Editing a nanobody against a RelE/ParE family toxin

The target was a type II toxin-antitoxin system RelE/ParE family toxin from Candidatus Aeolococcaceae, possibly just one domain of it: MRLLWSERALVDLGRAAEWSISQAEAVVNAMTWMAETGFSLGRHVAGAEDLYWPAPPLGVFYRVESETMHVLRVIDVRRRREPW

The starting binder was a 126-residue nanobody, numbered here sequentially along its chain rather than by an antibody scheme: QVQLQESGGGLVQAGGSLRLSCAASGGYFLILFMAWFRQAPGKAREFAAGITRQSGRTDYEDSVKGRFTISRDNAKNTMYLQMNSLKPEDTAVYYCAASLEFSLEERRRVDFYDYWGKGTQVTVSS

Predicted structure:
Amino acid sequence: MRLLWSERALVDLGRAAEWSISQAEAVVNAMTWMAETGFSLGRHVAGAEDLYWPAPPLGVFYRVESETMHVLRVIDVRRRREPW
Amino acid sequence: QVQLQESGGGLVQAGGSLRLSCAASGGYFLILFMAWFRQAPGKAREFAAGITRQSGRTDYEDSVKGRFTISRDNAKNTMYLQMNSLKPEDTAVYYCAASLEFSLEERRRVDFYDYWGKGTQVTVSS
């Protein structure tokens, strides 16, 4: 499965890395593992095509279309009231 | 911004060995694929070897299999290419390349890689 990062997701990862490079790496490792194996482990966001993978204190929003994972956002759930 | 710098090129006799290094800065943890491409005089830039971040899965062009070994040291933000049993036809400029994307189908394509080093010359004399 192919893995793509949106421009916003790359910015999100950069911001996370300022606080913790290891937590940003854990997100990258988890998403890459899913792409390499073809197993999407995220849960559907209610009423949407988006998938959510918890990687506390971060959360990952992504979509899977035509064998491609598109990472949309990487959110620090401690800093936001809403995960999206 | 990802920046790549190669080192370790040079002149070597046929049958000899060289080890190339590619140091990455500015977001090494985002790099999902790293590869070595090479360009012989008058030829297109061609894939030689590649490695994934997560599993360390390697991929080799047929003419280098068994002679070249690609490796990756995430603690040092560096990729290596150990080149053994070198032949005159291995003479080329070797380029380090990186992608923030993951794709097994696209992994050998030049346009899959967005970040490139300036290249290092490898010359193998007969």

The site combined the target's N-terminal strand, Arg2 to Trp5, with helical surface between Leu10 and Glu36. The binder's CDR1 lay against the helices and reached the strand, CDR2 met the stretch from Glu25 to Glu36, and CDR3 ran alongside the strand. However plausible they look, all the structures and binding effects described here were computed, not measured.

In the first trial, M34L and E105D together gave a large improvement in predicted binding. Binder position 34 is in CDR1 and 105 is in CDR3, and neither made steady contact with the target before or after. The binder's Gln54 even lost its packing on the target's Thr32, so the contacts did not explain the gain, and this trial could not apportion it between the edits. Both were carried forward into the parent sequence, the best design so far, on which each new trial was built.

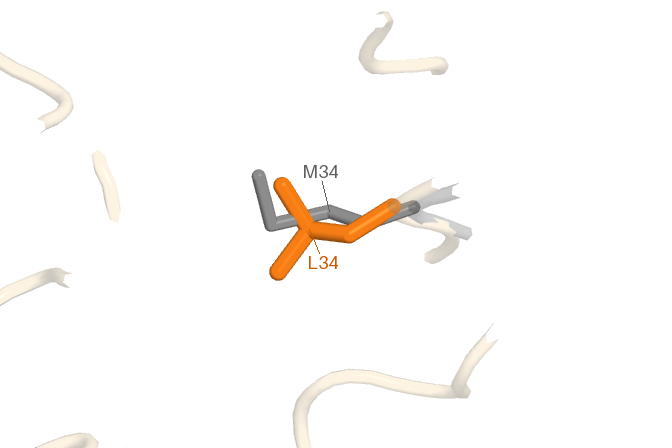
The M34L edit, with no target residue near enough to draw; close-ups show the old side chain in gray, the new one in orange and target residues in blue. Here and below, any dashes link polar atoms that lie close in one sampled model; the text goes by what most predictions agree on, which may be fewer bonds.

Grafting Q54T onto the parent sequence left its predicted grip about the same. In CDR2, glutamine had rested against the target's Asn29, whereas the shorter threonine rested against Thr32, and the binder's Phe29 picked up the target's Leu13. One modest contact seemed to substitute for another, and Gln54 stayed.

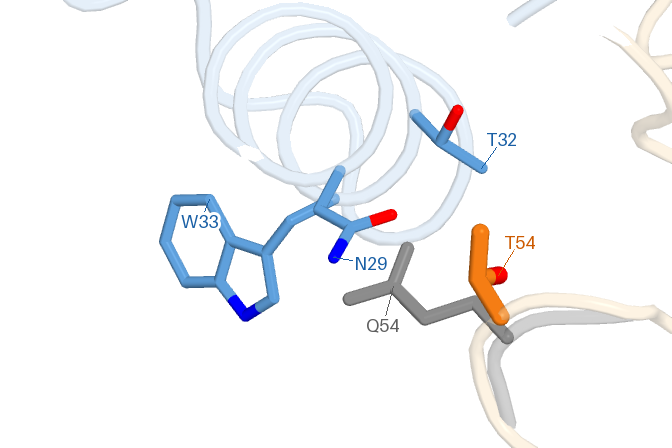
Q54T beside the target's Asn29, Thr32 and Trp33.

Introducing S55Q brought a steep decline in predicted binding. Serine and glutamine alike only grazed the target's Glu36 from this CDR2 position, but the binder's Leu32 lost its contact with the target's Leu3. The longer side chain may have shifted the binder while gaining nothing in return. Ser55 was kept.

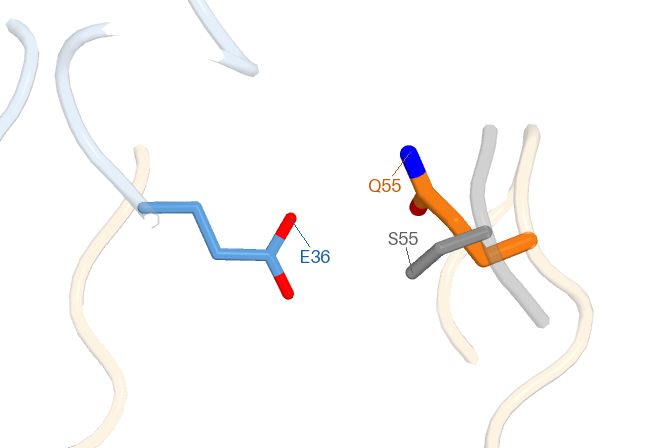
S55Q beside the target's Glu36.

The pairing of R53H and E101W was predicted to reduce affinity sharply. In CDR2, Arg53 had formed a salt bridge with the target's Glu25 and a hydrogen bond to its Asn29, while Glu101 in CDR3 had packed against the target's Leu4. The variant could not be placed on the target with confidence. Histidine is shorter than arginine and mostly uncharged, and tryptophan puts a bulky ring where an acid had been. Either could have been responsible, and neither was kept.

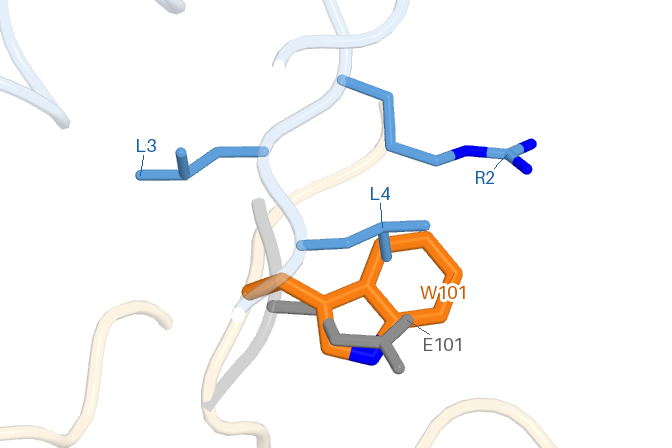
E101W, laid onto the earlier design's pose, with the target's Arg2, Leu3 and Leu4.

The F29D variant, modelled with the target, seemed a far weaker binder. The CDR1 phenylalanine had covered the target's Ala17, Ala24, Glu25 and Val28, and with aspartate no reliable pose emerged. A small acid would probably be a poor fit there, leaving a largely nonpolar patch uncovered and bringing negative charge near Glu25. The edit was dropped.

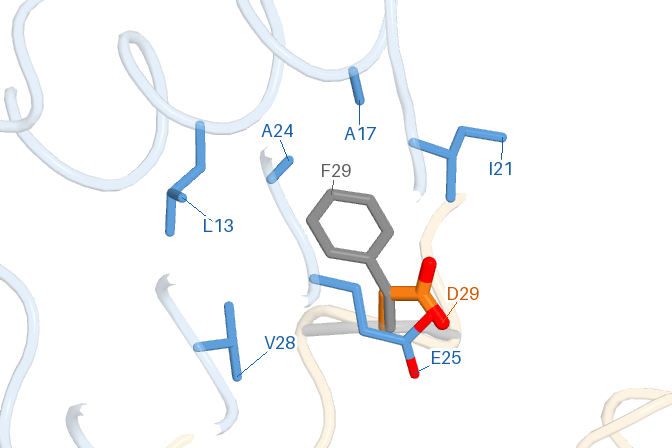
F29D, laid onto the earlier design's pose, with the target's Leu13, Ala17, Ile21, Ala24, Glu25 and Val28.

When L100F was modelled, it appeared to leave binding essentially unaffected. Both residues at this CDR3 position made a backbone hydrogen bond to the target's Trp5 and packed against its Leu10. A main-chain bond needs no particular side chain, and the ring apparently offered Leu10 little that leucine did not. Leu100 remained.

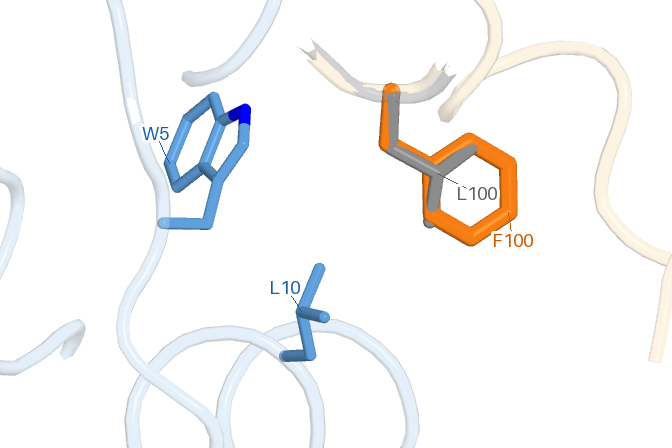
L100F beside the target's Trp5 and Leu10.

When the binder took on F29Y, the result was an improvement in predicted binding. Tyrosine kept phenylalanine's contacts with the target's Ala17, Ala24 and Glu25, and exchanged Val28 for Ile21. It preserves the broad aromatic face that aspartate lacked, and may have sat better against the helices, although no hydrogen bond appeared to account for the hydroxyl's benefit. Tyr29 joined the parent sequence.

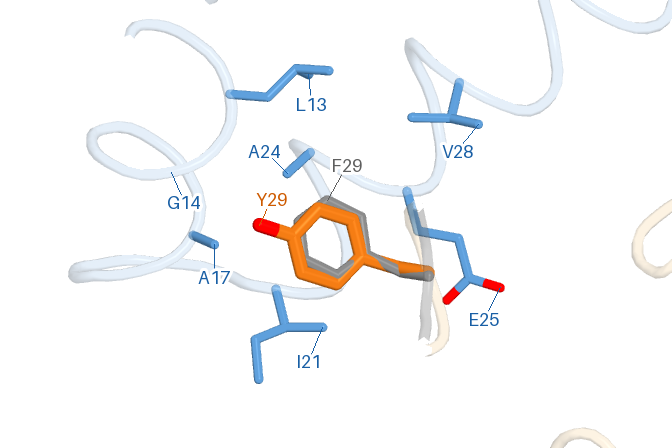
F29Y among the target's Leu13, Gly14, Ala17, Ile21, Ala24, Glu25 and Val28.

Putting F102V into the parent sequence greatly loosened its predicted grip. Phe102 in CDR3 had joined the two parts of the site, making a backbone-to-backbone hydrogen bond with the target's Leu3 while packing against Leu3, Thr32, Ala35 and Glu36. With valine, the binder's placement became uncertain. Valine is hydrophobic too, but was probably too short to reach from strand to helix, and Phe102 stayed.

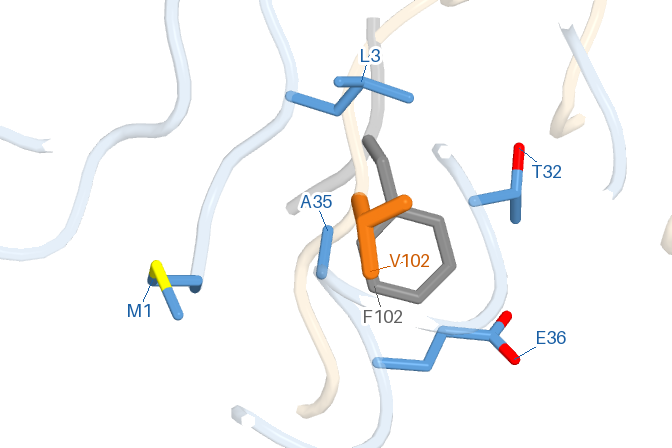
F102V with the target's Met1, Leu3, Thr32, Ala35 and Glu36.

Introducing L32N with F102Y produced a large drop in predicted binding. The binder's Leu32, in CDR1, had packed on the target's Leu3, whereas asparagine lay against the target's Thr32 and hydrogen-bonded to it. Tyr102 kept all of phenylalanine's contacts, but the binder's Ser55 lost the hydrogen bond it made to the target's Glu36 in the parent sequence. Giving up nonpolar packing may have been costly, as may accommodating the hydroxyl, but the two could not be separated. Neither edit was retained.

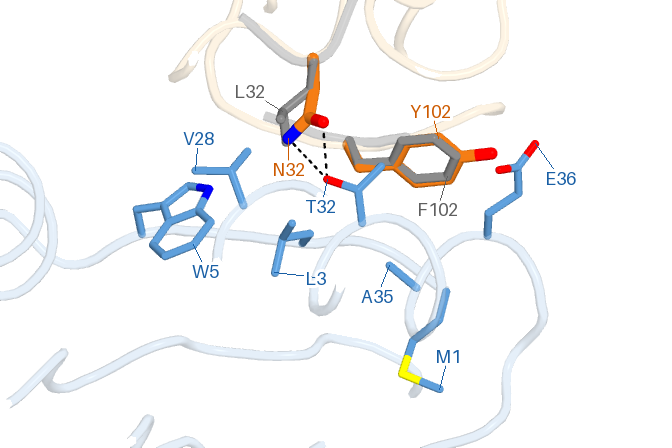
L32N and F102Y with the target's Met1, Leu3, Trp5, Val28, Thr32, Ala35 and Glu36.

The combination of R53W and F102Y was predicted to lower affinity substantially. Trp53 found no lasting contact, forfeiting arginine's bonds to the target's Glu25 and Asn29. Tyr102 held the backbone bond and most of the packing but lost the target's Thr32, while the binder's Leu30 gained the target's Leu10. The missing salt bridge was a plausible cause, though tyrosine, never tried alone at 102, could also have contributed. The parent sequence stood.

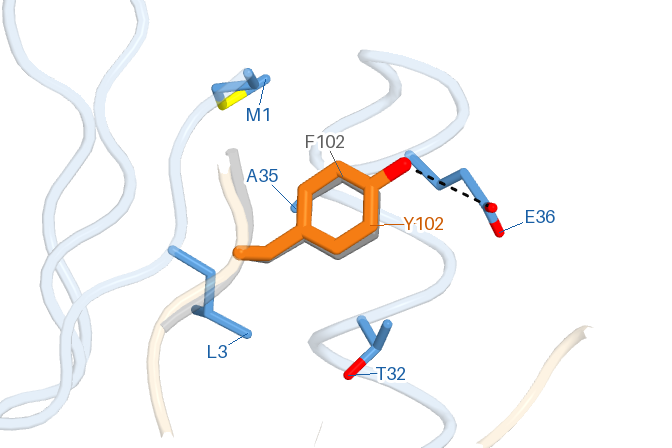
F102Y with the target's Met1, Leu3, Thr32, Ala35 and Glu36.

In the model, the F102I variant looked a much weaker binder. Isoleucine kept the backbone bond to the target's Leu3 and the packing on Leu3 and Thr32, but no longer touched Ala35 or Glu36. The binder's Leu100 also lost its backbone bond to the target's Trp5. Taken with valine, this suggested that a branched aliphatic side chain could not replace the ring's reach and shape, and the edit was discarded.

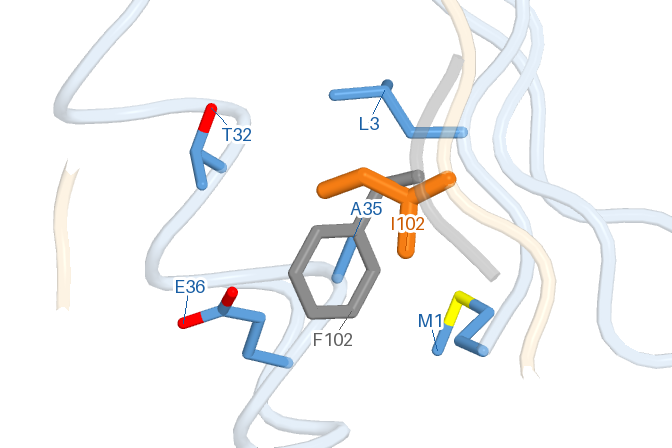
F102I with the target's Met1, Leu3, Thr32, Ala35 and Glu36.

Modelled together, Y29L and S55A appeared to impair binding severely. Tyr29 had covered the target's Ala17, Ile21, Ala24 and Glu25, and Ser55 had hydrogen-bonded to its Glu36; the variant had no dependable pose. Leucine lacks the flat ring and alanine lacks the hydroxyl, so either loss might have mattered. Both edits were dropped.

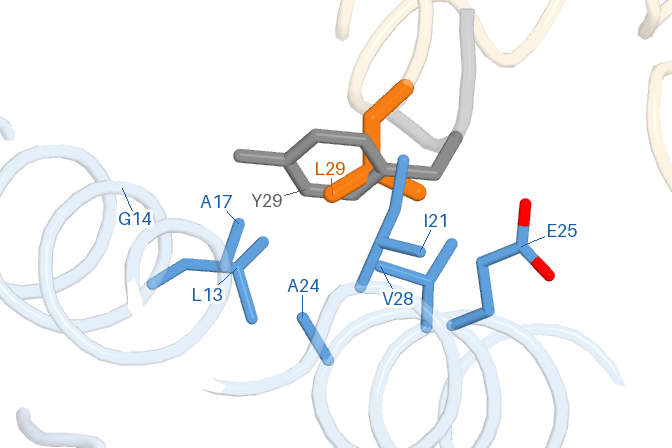
Y29L among the target's Leu13, Gly14, Ala17, Ile21, Ala24, Glu25 and Val28.

When the binder took on Y29F and L34M, the result was a large loss of predicted binding. No trustworthy pose remained, although only Tyr29 had been in steady contact with the target. Reverting position 29 alone would have recreated the first trial's design, which did dock, so the comparison pointed to Met34. Leucine there probably helped indirectly, perhaps by supporting the binding loops, at least with Asp105 present. Tyr29 and Leu34 stayed.

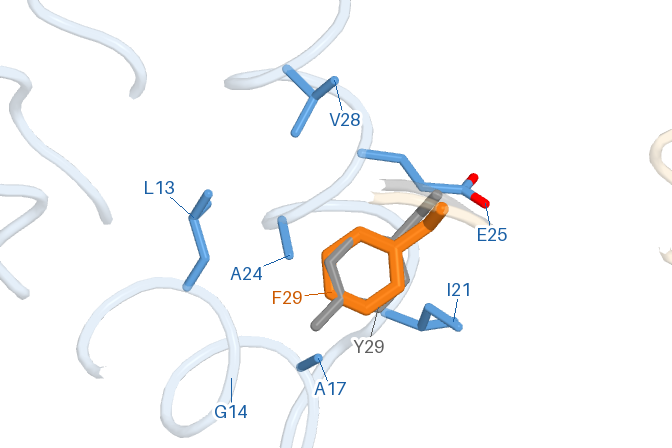
Y29F among the target's Leu13, Gly14, Ala17, Ile21, Ala24, Glu25 and Val28.

Grafting T52I onto the parent sequence improved its predicted grip. The CDR2 threonine had made no persistent contact, whereas isoleucine packed against the target's Glu36, and the binder's Gln54 regained the target's Thr32. Even a glutamate has a nonpolar stem, and the larger, greasier side chain may have filled space beside it. Ile52 was carried forward.

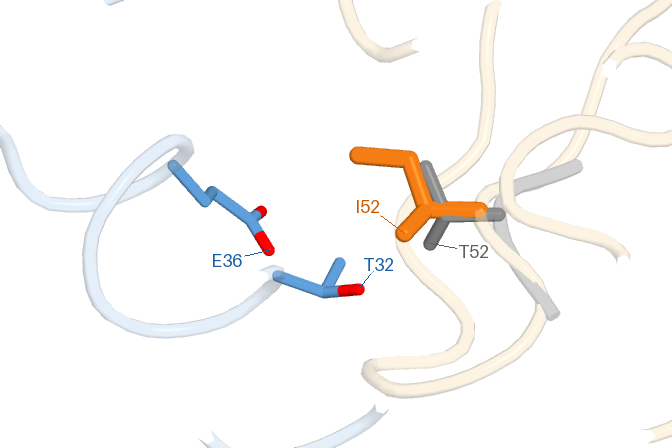
T52I beside the target's Thr32 and Glu36.

Introducing E101D brought a decline in predicted binding. In this parent sequence, Glu101 formed a salt bridge with the target's Arg2 and packed against its Leu4; aspartate kept only the packing. The charge was the same, so being one methylene shorter probably left the carboxylate out of reach. Glu101 was retained.

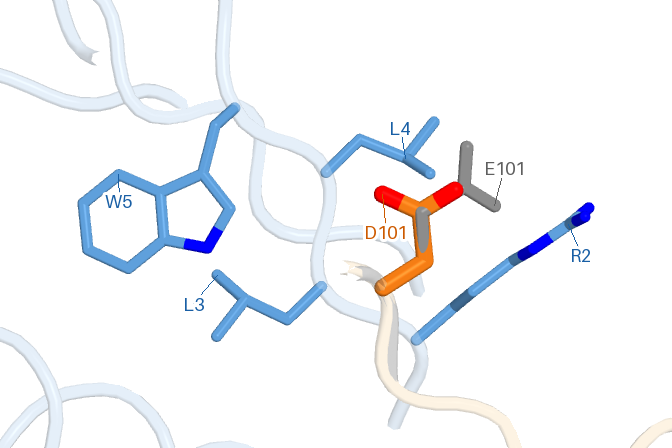
E101D with the target's Arg2, Leu3, Leu4 and Trp5.

Together, L32F and S55R were predicted to reduce affinity greatly. The binder's Leu32 had packed on the target's Leu3 and its Ser55 had hydrogen-bonded to Glu36, but the variant could not be docked convincingly. Both replacements are larger, so crowding at either position was possible, even though arginine's charge would complement Glu36. Neither was adopted.

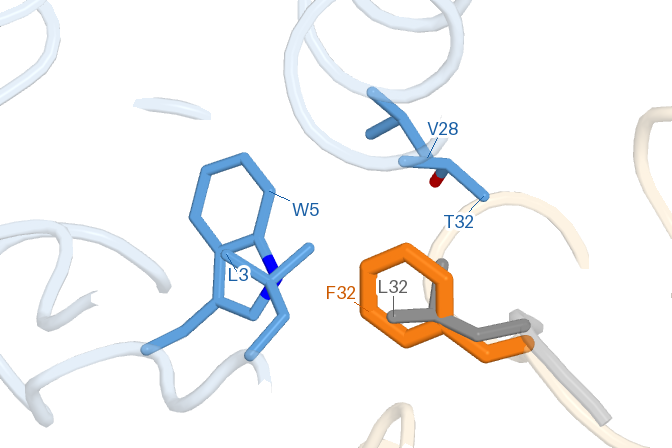
L32F with the target's Leu3, Trp5, Val28 and Thr32.

The best design overall carried F29Y, M34L, T52I and E105D, and was predicted to bind far better than the start, with a confidently modelled interface: QVQLQESGGGLVQAGGSLRLSCAASGGYYLILFLAWFRQAPGKAREFAAGIIRQSGRTDYEDSVKGRFTISRDNAKNTMYLQMNSLKPEDTAVYYCAASLEFSLDERRRVDFYDYWGKGTQVTVSS

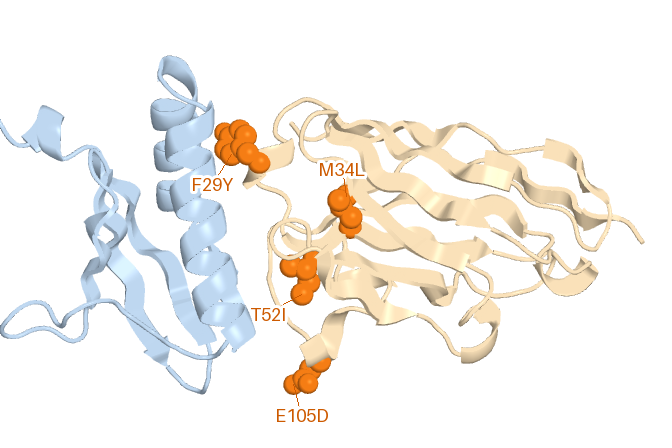
The final complex, with the target in pale blue, the binder in pale orange and side chains that differ from the start as orange spheres.

Against this target, the predictions favored two aromatic anchors on the binder: tyrosine at 29 over the target's Ala17, Ile21, Ala24 and Glu25, and phenylalanine at 102 spanning from Leu3 to Thr32, Ala35 and Glu36. They favored CDR3 backbone bonds to the target's Leu3 and Trp5, with leucine or phenylalanine at binder position 100. Charged partners seemed to need length, with the binder's Glu101 reaching the target's Arg2 and, on less direct evidence, its Arg53 reaching Glu25. In the final model, the unedited Glu106 and Arg57 added salt bridges to the target's Arg2 and Glu36, respectively.

Elsewhere on the binder, the predictions favored isoleucine at 52, a small serine at 55 and leucine at 34, and tolerated glutamine or threonine at 54. They disfavored aspartate at 29 or 101, valine or isoleucine at 102, and glutamine at 55. Replacements of Leu32 and Arg53, and tyrosine at 102, fared badly too, but were tried only in pairs, so the case against each was less certain.